# Varying a nanobody against molybdopterin synthase

The target was the molybdopterin synthase catalytic subunit from a Phycisphaerae bacterium.

Target sequence: MTIEPVIDVGLERRPVMLLTRAHSAGAGAECSFLGITRPEEHPEHGELICLEYEAHEPMAQQELRSIAEFAAERWSLLSVRLHHALGRVPVGQASVVIQVHSRHRAESFEACRWLIDELKSRVPIWKQECWERSSSWKSGVPLQTTPDSTDCQT

Starting nanobody, numbered sequentially along the chain: QVQLVESGGGLVQTGDSLRLSCAASGRTLSTVWMGWFRQAPGKERELVAAIRWDGDNTYYADFAKGRFTISRDNAKNMLYLRMSSLKPEDTAVYYCAALVPSKDEDDPSMPIYWGQGTQVTVSS

All structures and binding effects described here were predicted by computation, and none was measured.

## 1. Y59->N

Changing Y59->N in the binder's CDR2 gave a poorer predicted binder, and the parent sequence was kept. The tyrosine had packed against target M59. With asparagine, the complex could not be modelled reliably, so the new contacts were unknown. The smaller, polar side chain may have offered the methionine too little surface.

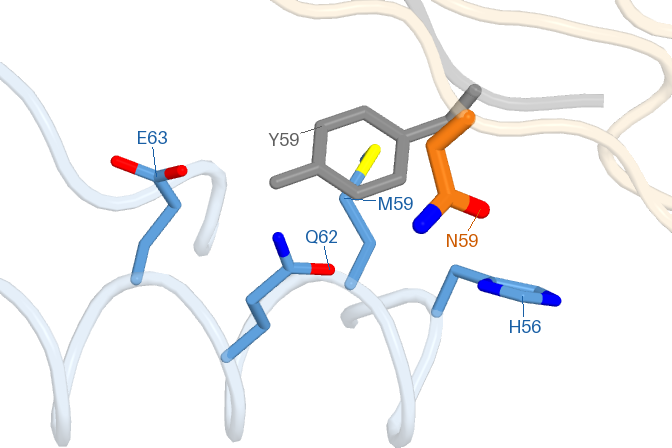
Y59->N near target H56, M59, Q62 and E63, with the old side chain gray, the new one orange and target residues blue. Throughout, dashed lines are the polar contacts of just the one model drawn; the discussion ignores those that don't recur across predictions.

## 2. P111->D

With P111->D in CDR3, computed binding went up sharply, and this variant became the parent sequence. The proline had made no consistent contact, whereas the aspartate formed a salt bridge with target K127 and lay against K138. An acid beside two lysines was a plausible source of the gain. Elsewhere, binder R52 paired with target E63 and binder W53 met target R122, while binder V32 left target S121.

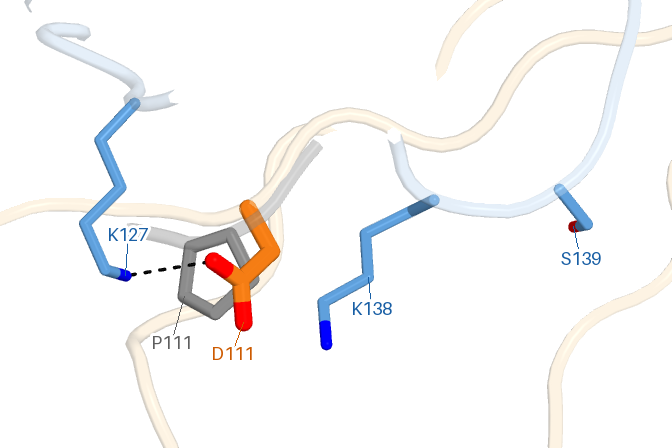
P111->D with target K127, K138 and S139.

## 3. Y59->H

The CDR2 change Y59->H left computed binding essentially unchanged and was not adopted. In this parent, the tyrosine touched target M59 and Q62 and hydrogen-bonded to E63. Histidine kept only the M59 contact. Taken with the asparagine result, this suggested that a ring against the methionine mattered more than the polar contacts.

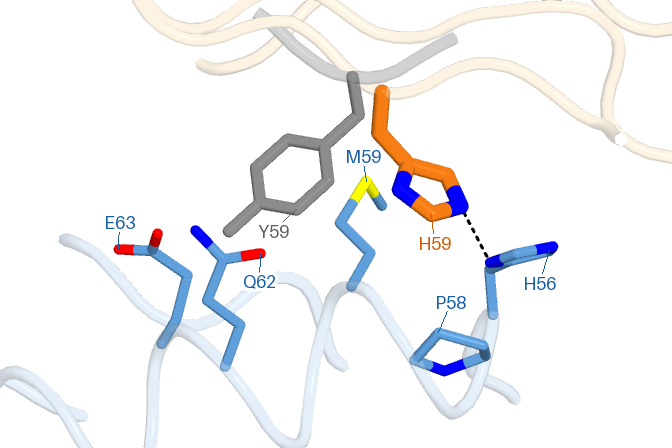
Y59->H with target H56, P58, M59, Q62 and E63.

## 4. S102->A

S102->A, in CDR3, scored level with the parent sequence, which stayed in place. Both serine and alanine hydrogen-bonded to target K120 through their backbone, which probably explained why the hydroxyl could be spared.

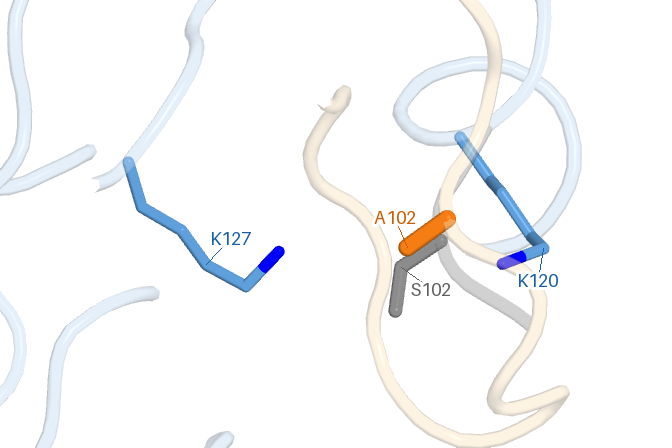
S102->A with target K120 and K127.

## 5. Y113->G

Making the CDR3 change Y113->G had no clear effect on predicted binding, and the tyrosine was retained. Its ring had rested against target K138, while glycine only grazed S139. Since a whole aromatic side chain could be removed, that contact appeared to contribute little.

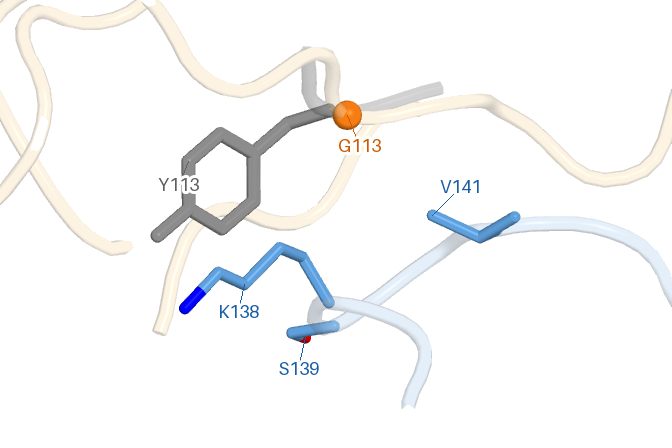
Y113->G with target K138, S139 and V141.

## 6. P108->L

P108->L in CDR3 was predicted to boost binding and was carried forward. The proline had sat against target V96, I116, L119 and K120. Leucine kept all four and also reached F33, although a main-chain hydrogen bond to K120 was lost. The longer aliphatic side chain probably filled this largely hydrophobic pocket, between strand and helix, more completely.

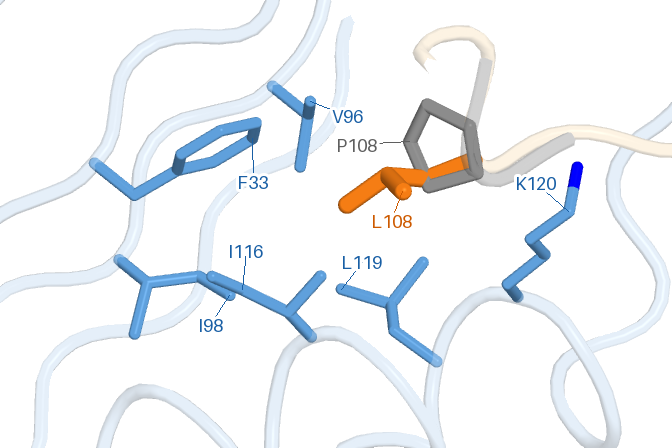
P108->L with target F33, V96, I98, I116, L119 and K120.

## 7. D104->W, M110->L and I112->W

The variant combining D104->W, M110->L and I112->W, all in CDR3, scored far below the parent sequence and was dropped. Binder D104 had formed a salt bridge with target R38 and a backbone hydrogen bond to K120. Tryptophan gave up both and lay against E40, K127, E129 and W131, hydrogen-bonding to E129.

Binder M110 had covered target S121 through P124 and made main-chain hydrogen bonds with I125 and K127. Leucine touched only K120 and S121, without those bonds. Binder W112 still met target W126, as isoleucine had, but framework F37 no longer did. Several anchors disappeared together, so no single change could be blamed.

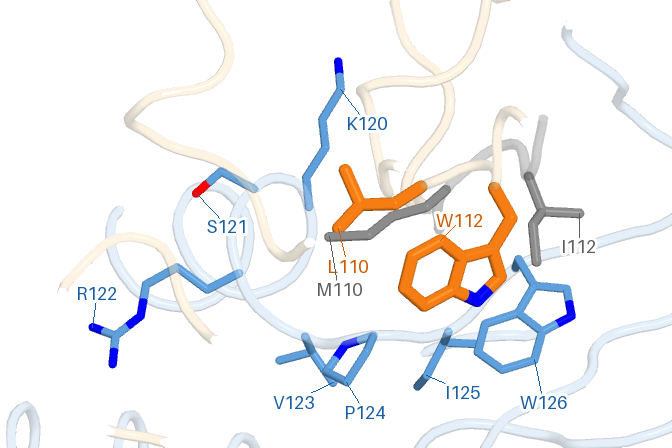
M110->L and I112->W with target K120 through W126.

## 8. W33->L

Computed binding went down with the CDR1 change W33->L, so the parent sequence stood. The tryptophan had spanned target M59, E63 and P124 and hydrogen-bonded to the backbone of R122. Leucine reached only M59, the nanobody shifted, and binder F37 came away from target W126. The broad indole and its NH donor seemed to help position the binder in a way leucine could not.

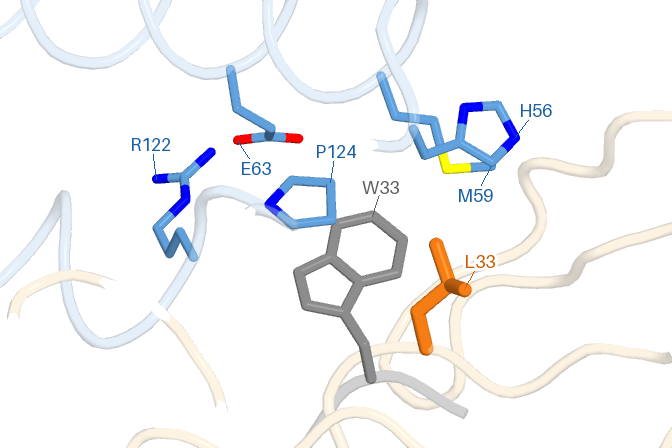
W33->L with target H56, M59, E63, R122 and P124.

## 9. W53->D

W53->D in CDR2 was neither a better nor a poorer predicted binder, and it was set aside. The tryptophan had leaned on target R122. Aspartate might have paired with that arginine but found no lasting partner. Binder R52 packed against R122 instead, perhaps offsetting the loss.

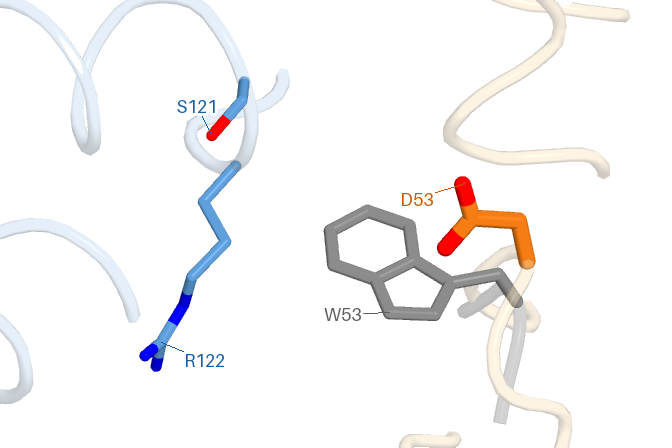
W53->D with target S121 and R122.

## 10. Y59->H

Y59->H, now on the parent carrying L108, again made no appreciable difference to computed binding and was not kept. The tyrosine here hydrogen-bonded to both target Q62 and E63. Histidine lost these bonds but still packed against M59, reinforcing the inference that they were dispensable.

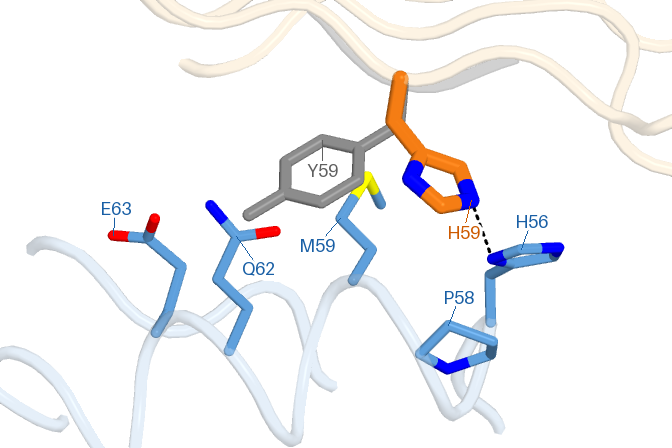
Y59->H with target H56, P58, M59, Q62 and E63.

## 11. L108->F, I112->W and Y113->T

Together, the CDR3 changes L108->F, I112->W and Y113->T were predicted to diminish binding greatly, and none was retained. Phenylalanine kept leucine's contacts with target F33, V96 and I116, added G35 and a backbone hydrogen bond to H84, but lost L119 and K120. Binder W112 stayed on target W126, while T113 lost the faint contacts the tyrosine had made around target S139.

The binder moved, and its F37 again parted from target W126, as in the other variant containing W112. Excess bulk at 108 or 112 could have been responsible, but neither change was tested alone.

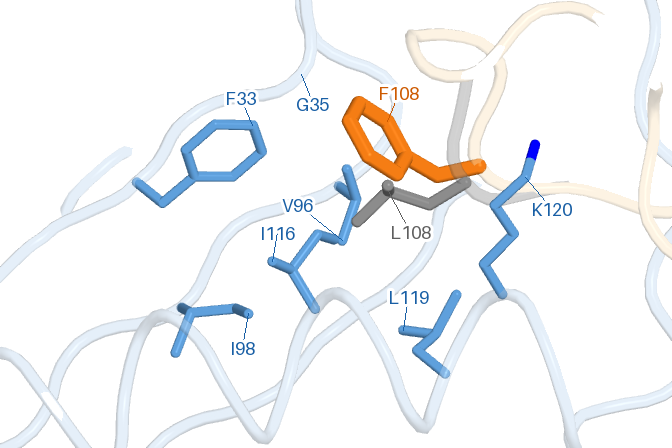
L108->F with target F33, G35, V96, I98, I116, L119 and K120.

## 12. Y59->Q, M110->E and D111->Y

Combining Y59->Q in CDR2 with M110->E and D111->Y in CDR3 produced a much poorer predicted binder, which was discarded. No dependable binding mode emerged, so the new contacts could not be read. The changes removed the ring against target M59, put an acid where methionine had covered target S121 through P124, and took away the charge paired with target K127. Any of these might have contributed.

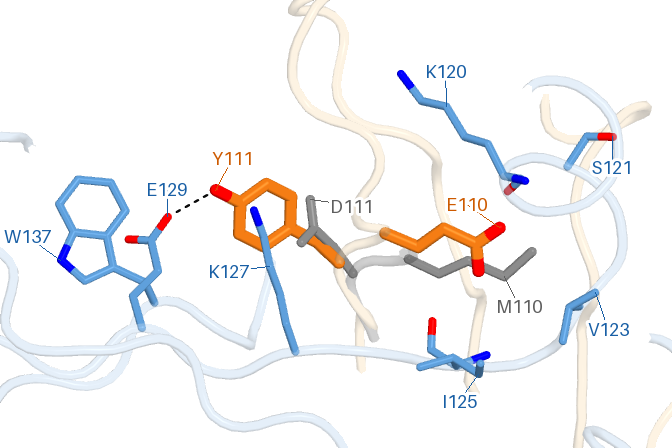
M110->E and D111->Y with target K120, S121, V123, I125, K127, E129 and W137.

## 13. D54->Y, D106->E and M110->F

With D54->Y in CDR2 and D106->E and M110->F in CDR3, the variant scored above the parent sequence and replaced it. Binder position 54 made no stable contact before or after. Glutamate at 106 preserved the salt bridge to target R38 and, being longer, also touched F33. Phenylalanine at 110 kept methionine's contacts and main-chain bonds while extending its packing to target I125 and W126.

Elsewhere, binder Y59 and D107 gained hydrogen bonds to target H56 and Y53, respectively, and binder R52 lost its salt bridge to target E63. The added CDR3 packing may have helped, but the gain could be credited only to the three changes together.

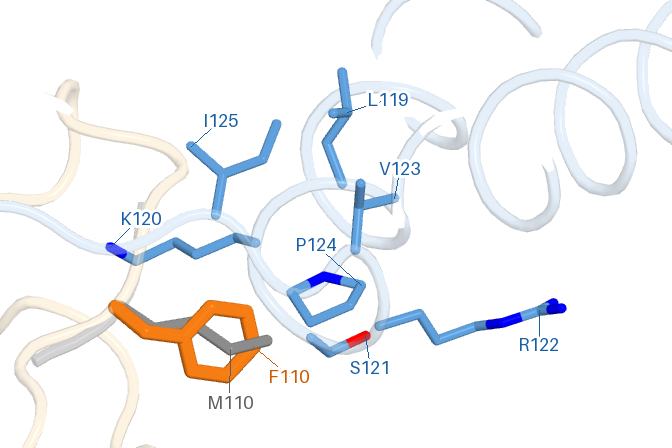
M110->F with target L119 through I125.

## 14. F110->P

After F110->P in CDR3, computed binding went down steeply, and phenylalanine was kept. It had lain along target S121 through W126, whereas proline touched only I125. The main-chain hydrogen bonds to target I125 and K127 vanished, as did the salt bridge from binder E106 to target R38. Proline has no backbone NH and restricts the chain's shape, so it probably disrupted the loop's pairing with the target.

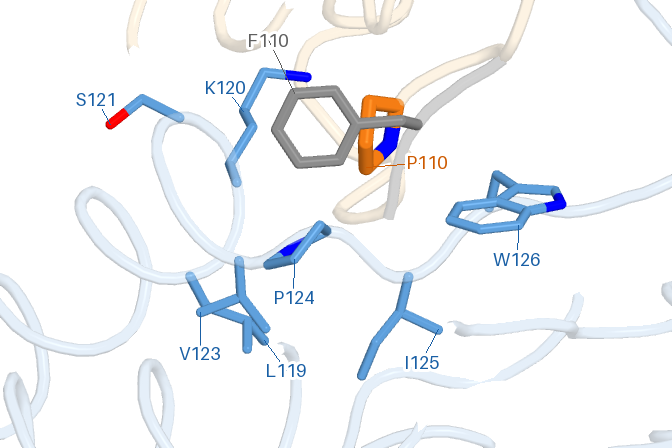
F110->P with target L119, K120, S121 and V123 through W126.

## 15. F110->K

F110->K at the same CDR3 position scored about the same as the parent sequence and did not replace it. Lysine kept phenylalanine's main-chain bonds to target I125 and K127 and its packing on I125 and W126. In place of the ring's other contacts, it hydrogen-bonded to the backbone of target L119, K120 and V123, near a helix end where exposed carbonyls can suit a positive charge. An aromatic ring therefore seemed optional if the backbone pairing survived.

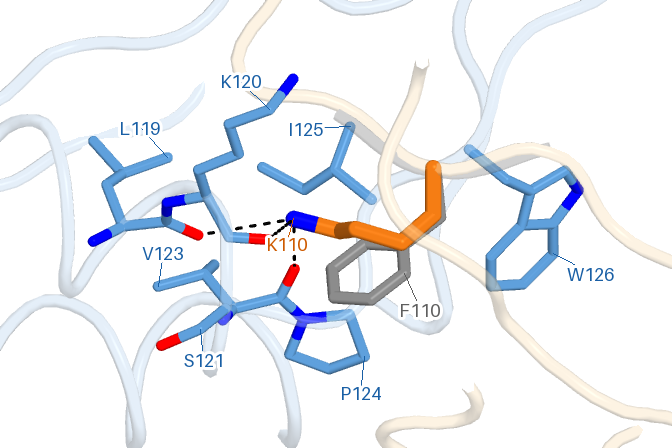
F110->K with target L119, K120, S121 and V123 through W126.

## The resulting design and the target's preferences

The best design was variant 13, carrying D54->Y, D106->E, P108->L, M110->F and P111->D. It was a far better predicted binder than the starting nanobody, with a confidently modelled interface.

Final sequence: QVQLVESGGGLVQTGDSLRLSCAASGRTLSTVWMGWFRQAPGKERELVAAIRWYGDNTYYADFAKGRFTISRDNAKNMLYLRMSSLKPEDTAVYYCAALVPSKDEEDLSFDIYWGQGTQVTVSS

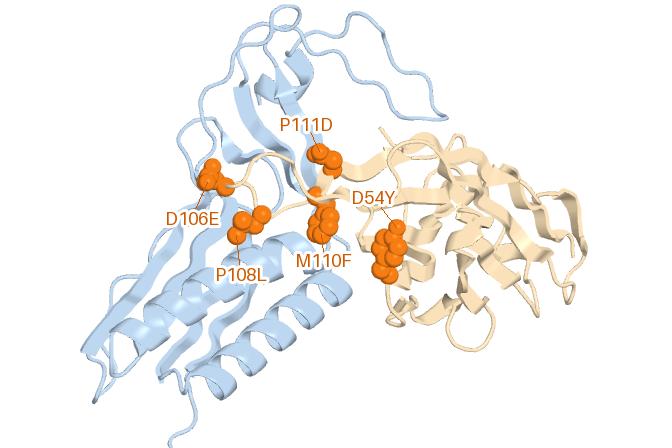
The final complex, with the target pale blue, the binder pale orange and side chains that differ from the start as orange spheres.

The predictions favored an interface built around CDR3. They preferred leucine over proline at binder 108, in the pocket of target F33, V96, I116 and L119. Binder 110 needed to keep its backbone paired with target I125 and K127, which methionine, phenylalanine and lysine all did. Aspartate at 111, facing target K127, gave the clearest single gain, and acids at 104 and 106 paired with target R38.

Outside CDR3, the models favored tryptophan at binder 33 and a tyrosine or histidine ring at 59, both against target M59. Binder F37, L99 and I112 met target W126 in the final complex. Binder positions 53, 102 and 113 tolerated the changes tried.

The predictions argued against proline at 110, leucine at 33 and asparagine at 59. Larger aromatics at 104, 108 and 112, leucine or glutamate at 110, and loss of the acid at 111 also warranted caution, although these appeared only in combinations.